# Shaping a nanobody against bacterial acyl carrier protein

The starting design is a 123-residue nanobody set against an acidic, largely helical face of bacterial acyl carrier protein. Every structure and outcome here is computed, and none is measured.

Target: MTTANVEQKVKNIIADQLGVGEDEIKITSSFIEDLGADSLDIVELVMAMEEEFEVEIPDEEAENIKTVQDAVNYITTHKK

Starting nanobody: QVQLVESGGGLVQAGGSLRLSCAASESISSFYPMGWFRQAPGPEREFVATIRISSGRTYYRNSVKGRFTISRDNAKNTVYLQMNNMKPEDTAVYYCAALRSYRLGRGFRYDYWGQGTQVTVSS

Co-folded model of the target and the binder:
Amino acid sequence: MTTANVEQKVKNIIADQLGVGEDEIKITSSFIEDLGADSLDIVELVMAMEEEFEVEIPDEEAENIKTVQDAVNYITTHKK
Amino acid sequence: QVQLVESGGGLVQAGGSLRLSCAASESISSFYPMGWFRQAPGPEREFVATIRISSGRTYYRNSVKGRFTISRDNAKNTVYLQMNNMKPEDTAVYYCAALRSYRLGRGFRYDYWGQGTQVTVSS
């Protein structure tokens, strides 16, 4: 899966979980500050990404995932 | 047709412990996650803990992390919530919930819910 394909799928997940339009989501968007996620939303986003990409995101790694770019980077680095 | 039945609720003193059980009418291995939610007096039902049934991986609301433990016993088709060092703010009706499978577009909207069990923590 290419980085562009990962980015598109991450945006789809974010739009689904946070109820925002995909056109409102930029690679630089912060989940909390720009997209309105609370701490519970972040847990659910992590779980959704783990399922969709078949990766594990430990709590300490999840704390470093604050923007869409951070999520895409983590997934592309940790996908087999 | 799927039934989830909670038990183990009751009155406990602050600092005490309770163990909730959620018995399912079918094998829990057929669910993606099961979890616990609670409804306090006030506006909204809130997430407490969830467990991915296949792997045993757990997730917790920050305010209960270190105090509550979710676990499963596949042989008994039961999920548990061990609640330690309980506080008055833990007072709520606790609900067990299960999701058959995660699907993009449906998210984590749990399909099955129990009727709830009251937990009251007195000071």

Residues are numbered sequentially along each chain, without an antibody numbering scheme.

The binder's framework F47 rests on target L40 and V43. Its CDR2 loop offers arginines to target E50 and E56, while CDR3 stretches from target D16 and Q17 across to M47 and E51. Each variant mutates the incumbent, the best nanobody so far.

## 1. R57->N and Y59->F

In CDR2, R57 forms salt bridges with target E50 and E56, while Y59 lies against target V43 and M47 and hydrogen-bonds to E50. What happens without the charge and the hydroxyl?

Result: The prediction is about level, and the incumbent stays. N57 hydrogen-bonds to target E50, F59 adds packing on V46 and D59, and binder R52 gains a salt bridge to target E51. These gains may offset the losses.

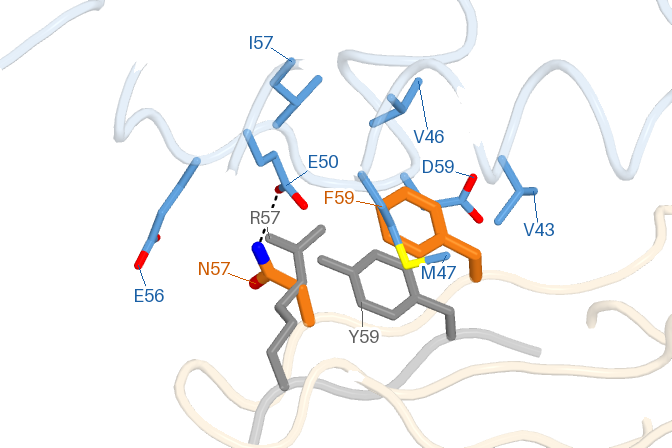
R57->N and Y59->F near target V43, M47, E50 and E56, with old side chains gray, new ones orange and target residues blue. These views use one predicted model apiece and draw its polar contacts as dashes; the text counts only contacts that most of the models share.

## 2. R52->L and F108->N

R52 in CDR2 pairs with target E50, and F108 in CDR3 covers target Q17, E44, M47 and A48. Can leucine and asparagine stand in?

Result: The variant underperforms in silico and is dropped. No reliable pose emerges, perhaps because a charge pair and a broad aromatic contact vanish together.

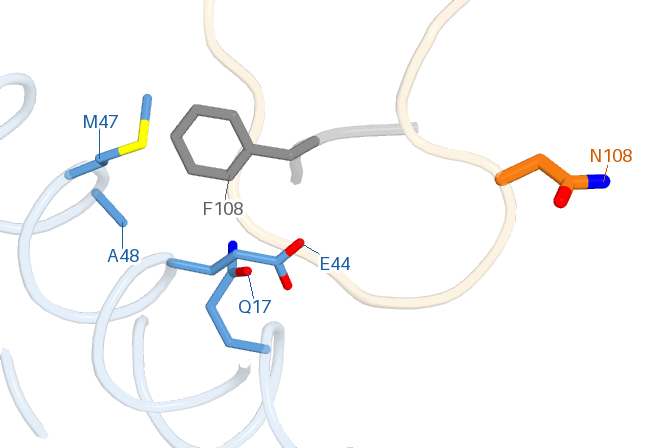
F108->N, laid onto the earlier pose, near target Q17, E44, M47 and A48.

## 3. R52->L, S55->D and F108->L

R52 again gives up its charge beside target E50, and S55 in CDR2 has no lasting contact. What if F108, over target M47 and A48, stays hydrophobic?

Result: This combination comes out behind in the prediction and is discarded. Its placement is uncertain. Leucine may cover too little surface, or a more negative CDR2 may suit this acidic face poorly.

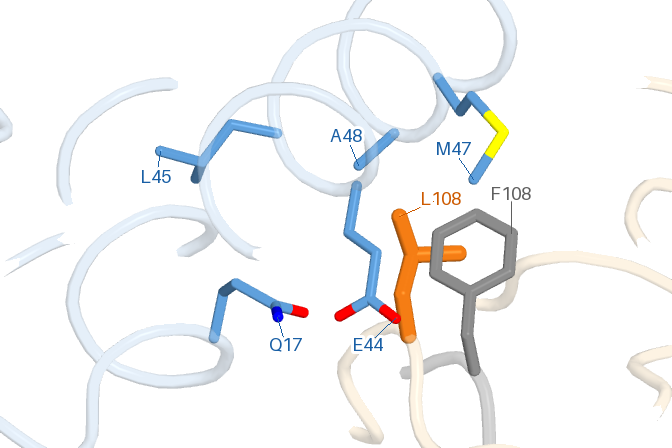
F108->L beside target Q17, E44, M47 and A48.

## 4. Y32->H and F108->P

Y32 in CDR1 grazes target M47 and E51, and F108 also meets M47. How do smaller rings fare?

Result: The modelled interaction gets weaker, with no dependable pose, so the incumbent remains. Proline removes aromatic surface and constrains the backbone, though histidine could share the blame.

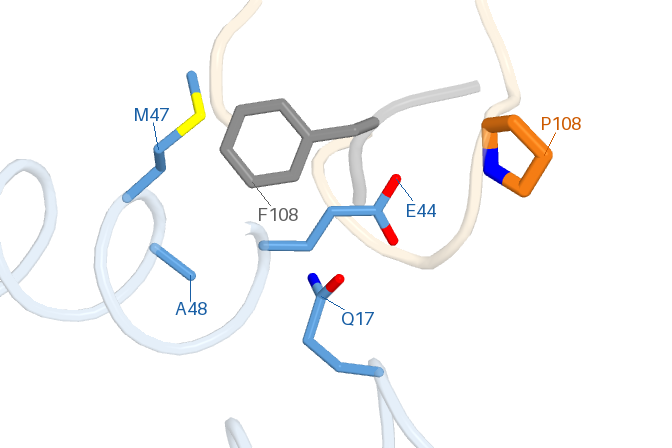
F108->P, overlaid on the earlier pose, with target Q17, E44, M47 and A48.

## 5. R52->Y and Y102->R

R52 pairs with target E50, while Y102 in CDR3 leans on target A48, E51 and E52. Can arginine and tyrosine trade places?

Result: The swap is predicted to be damaging and is set aside. Without a settled pose, neither mutation can be singled out.

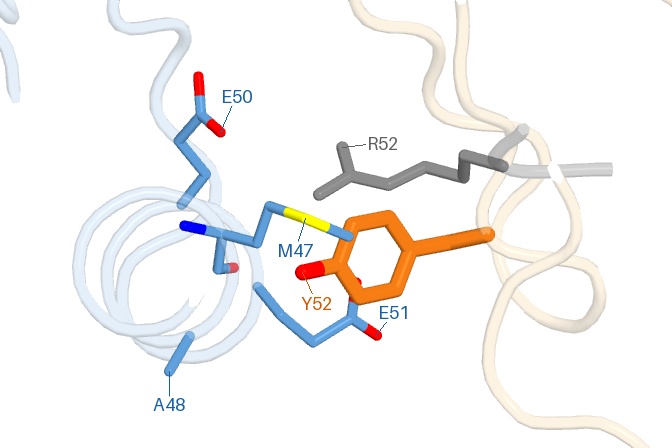
R52->Y near target M47, E50 and E51.

## 6. R57->I and G107->T

R57 binds target E50, E56 and the I57 backbone in the model, and G107 in CDR3 skims target D16 and Q17. What do branched side chains do here?

Result: The variant falls behind in the prediction and is not kept. No pose is trustworthy. Unlike arginine or asparagine, isoleucine has no side-chain hydrogen bond for target E50, which may contribute.

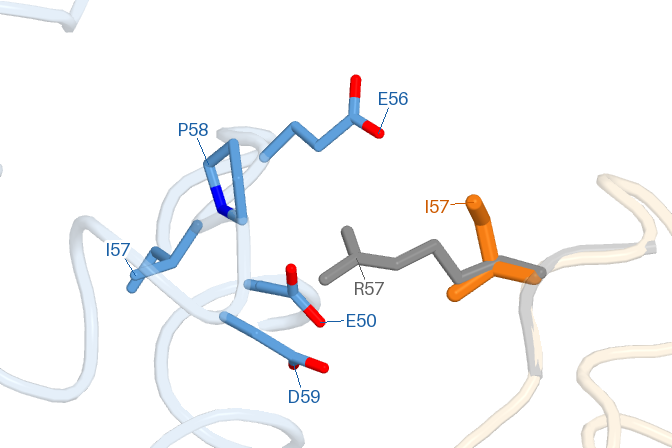
R57->I, placed on the earlier pose, near target E50, E56 and I57.

## 7. L104->S and F108->G

L104 sits against target I13 and D16, and F108 against target M47 and its neighbors. What follows from trimming both CDR3 residues?

Result: The trimmed nanobody underperforms in silico, leaving the incumbent in place. It finds no convincing pose, plausibly because so much hydrophobic surface is gone.

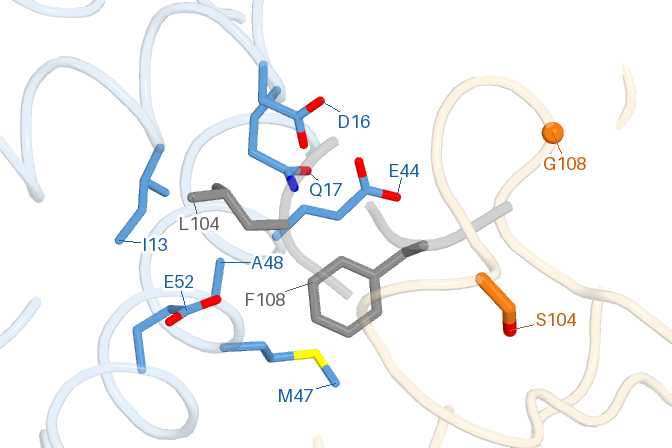
L104->S and F108->G, laid onto the earlier pose, near target I13, D16, M47 and A48.

## 8. P33->A and Y110->W

Neither P33 in CDR1 nor Y110 in CDR3 touches the target consistently. Does changing them matter?

Result: The variant outperforms in silico and becomes the incumbent. W110 hydrogen-bonds to target E44, A33 brushes M47, and binder Y102 gains a hydrogen bond to target E52. The larger indole may reach farther than tyrosine, although alanine could also help by relaxing CDR1.

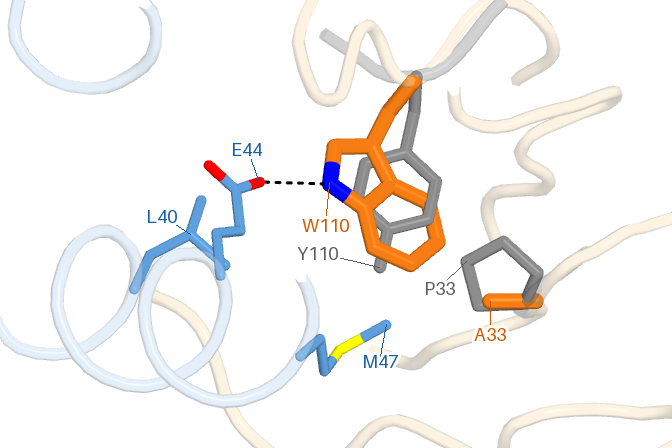
P33->A and Y110->W near target L40, E44 and M47, with the old binder laid onto the new pose.

## 9. T50->V and R52->K

T50 in CDR2 lightly touches target V43 and M47, while R52 bonds to target E50 and the M47 backbone. Do conservative substitutions register?

Result: The pair comes out ahead in the prediction and is carried forward. Both new residues pack against target M47, and K52 forms salt bridges with E50 and E51. Closer cover of the methionine and the added charge pair may both help.

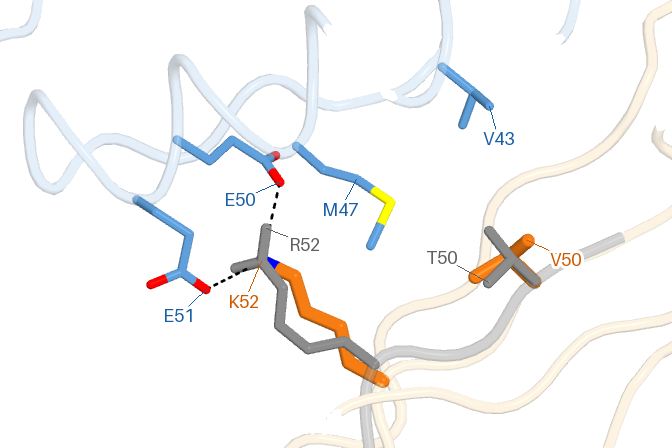
T50->V and R52->K beside target V43, M47, E50 and E51.

## 10. Y59->M and W110->I

Y59 contacts target V43, M47 and E50, and W110 hydrogen-bonds to target E44. Can aliphatic side chains replace these rings?

Result: The modelled interaction gets much weaker, and the incumbent stands. M59 reaches only target V46, while I110 rests on L40 with a backbone hydrogen bond to E44. Binder R57 loses a salt bridge to target D59, and L104 leaves target I13. The losses are scattered, leaving the cause unclear.

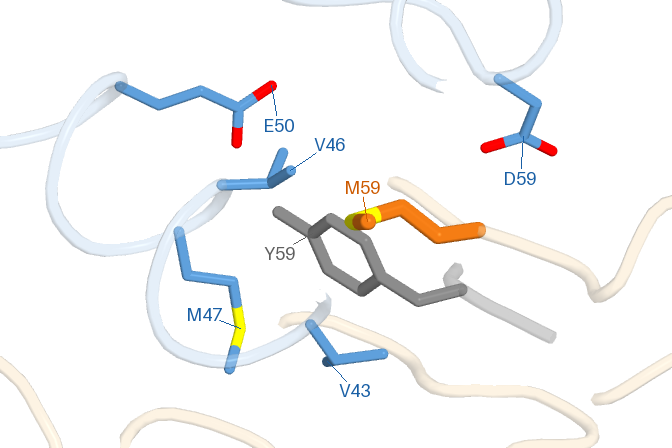
Y59->M among target V43, V46, M47 and E50.

## 11. K52->Y, Y59->G and R103->D

K52 and Y59 both contact target M47 and E50, whereas R103 in CDR3 has no stable partner. What happens when all three change?

Result: The set is predicted to be advantageous and gives the new incumbent. The pose shifts. Y52 lies on target M47 and hydrogen-bonds to E50, much as Y59 did. G59 barely reaches target D59, and D103 stays unengaged.

Y52 also appeared in variant 5, so context evidently matters. Glycine may make room for the ring, or keeping Y102 may be the difference.

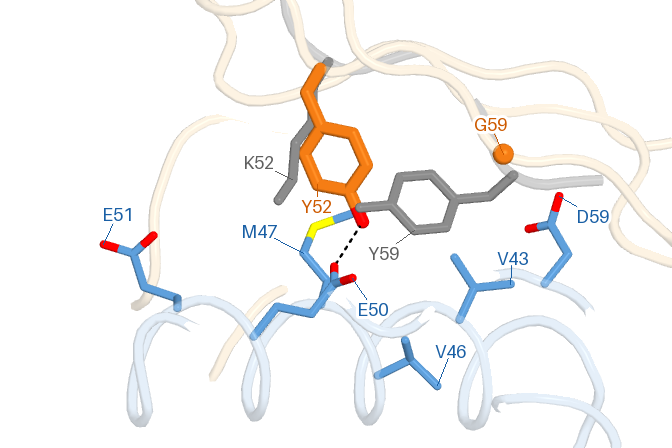
K52->Y and Y59->G near target V43, M47, E50 and D59.

## 12. Y32->H and G59->T

Y32 now packs against target M47 and E51 and hydrogen-bonds to the latter, while G59 sits at the edge of target D59. How do histidine and threonine fit?

Result: They come out far behind in the prediction and are discarded. H32 keeps target E51, and T59 hydrogen-bonds to target D59. However, binder positions 32, 33 and 99 lose their packing on target M47, which probably outweighs the gains, including V50 moving onto that methionine.

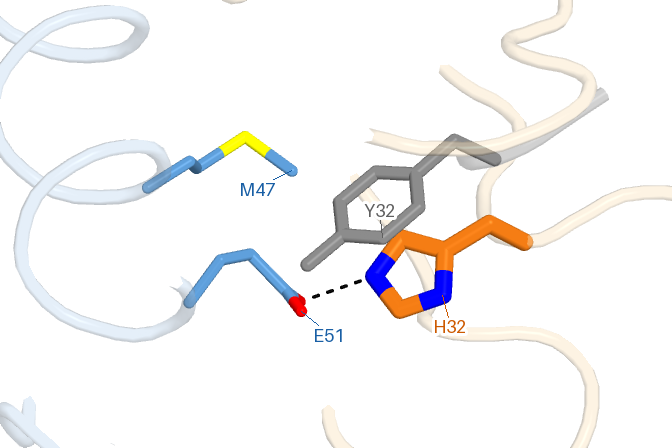
Y32->H beside target M47 and E51.

## 13. Y32->M and Y52->L

Both tyrosines rest on target M47, hydrogen-bonding to E51 and E50 respectively. Is hydrophobic contact enough?

Result: The variant underperforms badly in silico, so both tyrosines stay. The replacements still meet target M47, but the glutamate hydrogen bonds disappear and the pose moves. This patch seems to favor side chains combining packing with a polar tip.

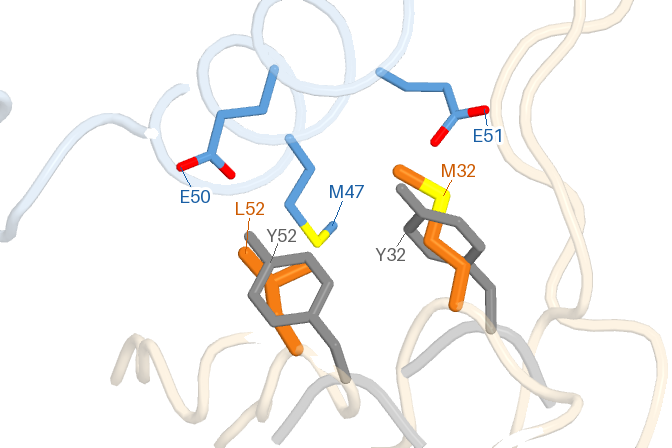
Y32->M and Y52->L near target M47, E50 and E51.

## 14. R57->E and W110->R

R57 pairs with target E50 and touches E56, while W110 now spans target V43, E44 and M47. Can the positive charge move to CDR3?

Result: The move is predicted to be severely damaging and is rejected. No credible pose forms. Glutamate would face like charges, and arginine would replace a broad aromatic surface, so either could be responsible.

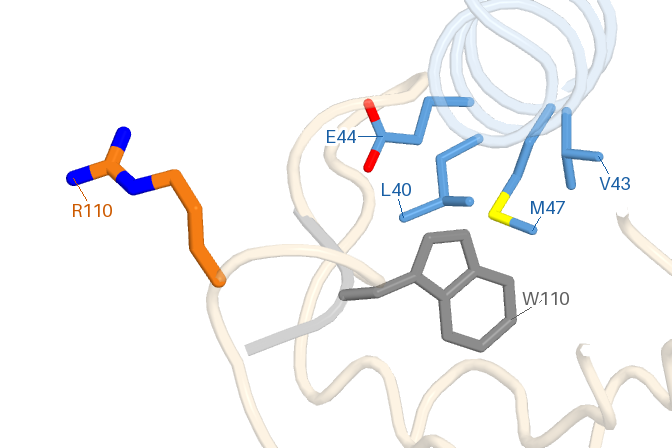
W110->R, overlaid on the earlier pose, near target V43, E44 and M47.

## 15. V50->T and G107->L

V50 only grazes target M47, as G107 does target D16 and Q17. What comes of restoring threonine and adding a leucine?

Result: The modelled interaction gets stronger, and this variant takes over. L107 packs against target D16 and Q17, T50 settles on M47, and binder R109 gains a salt bridge to target E44. Leucine may fill space that glycine left empty, though it is not tested alone.

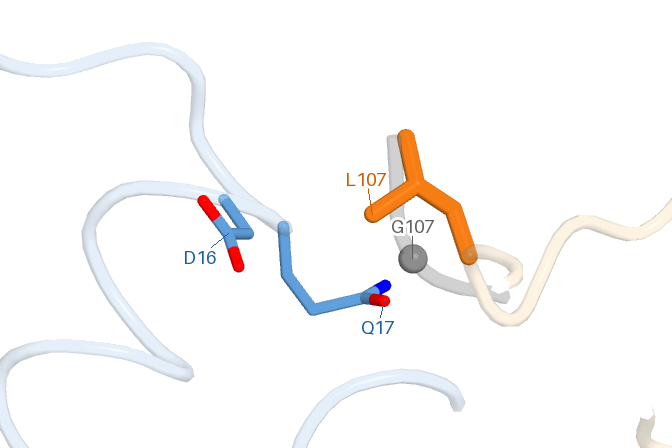
G107->L against target D16 and Q17.

## 16. G59->Y and F108->G

G59 hardly meets target D59, while F108 covers target E44, M47, A48 and E51 and hydrogen-bonds through its backbone to Q17. Can a ring at one site replace a ring at the other?

Result: The variant falls far behind in the prediction, with no reliable pose, and the incumbent holds. Removing F108 probably leaves a gap, and Y59 might crowd binder Y52.

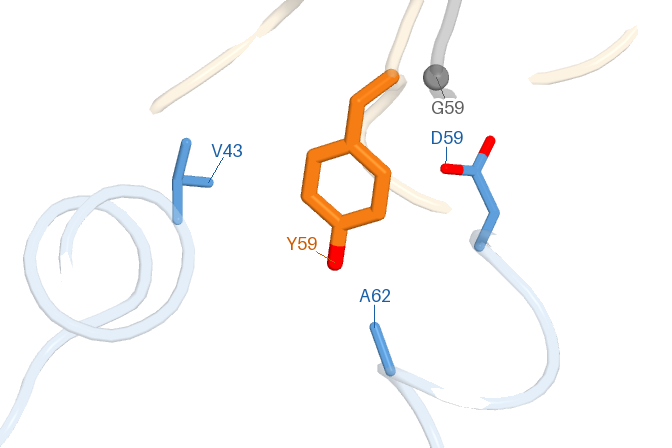
G59->Y near target V43, D59 and A62.

## What this target wants

Variant 15 is the overall best, far ahead of the start in silico and with a confidently predicted interface. It carries P33->A, R52->Y, Y59->G, R103->D, G107->L and Y110->W.

Final nanobody: QVQLVESGGGLVQAGGSLRLSCAASESISSFYAMGWFRQAPGPEREFVATIYISSGRTGYRNSVKGRFTISRDNAKNTVYLQMNNMKPEDTAVYYCAALRSYDLGRLFRWDYWGQGTQVTVSS

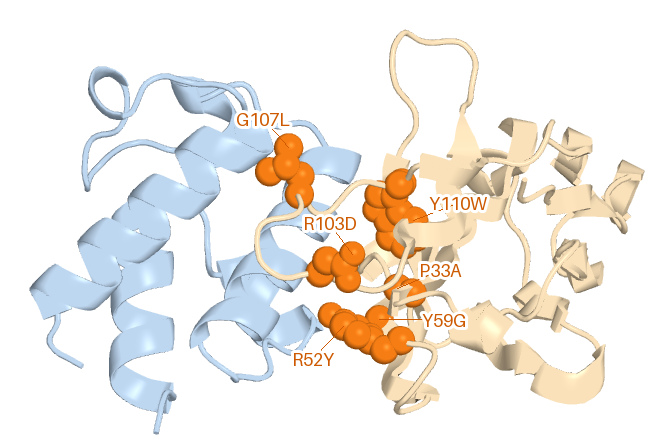
The final complex, with the target pale blue, the binder pale orange and side chains that differ from the start as orange spheres.

The predictions favor surrounding target M47 with aromatics at binder positions 32, 52, 108 and 110, alongside small residues at 33 and 50. Tyrosines at 32 and 52 suit the site because they also hydrogen-bond to target E51 and E50. Binder L107 covers target D16 and Q17, while framework F37, F47 and W113 cover target L40 and V43.

Around that core, the models favor positive partners for the acids: binder R57 for target E50, R109 for target E44, and K65 for target D59 and E60. With Y52 present, they prefer glycine at binder position 59.

They disfavor replacing F108 or W110, putting aliphatic residues in place of the two tyrosines, and making position 57 acidic or purely hydrophobic. Because every variant combines mutations, each single-position preference remains an inference.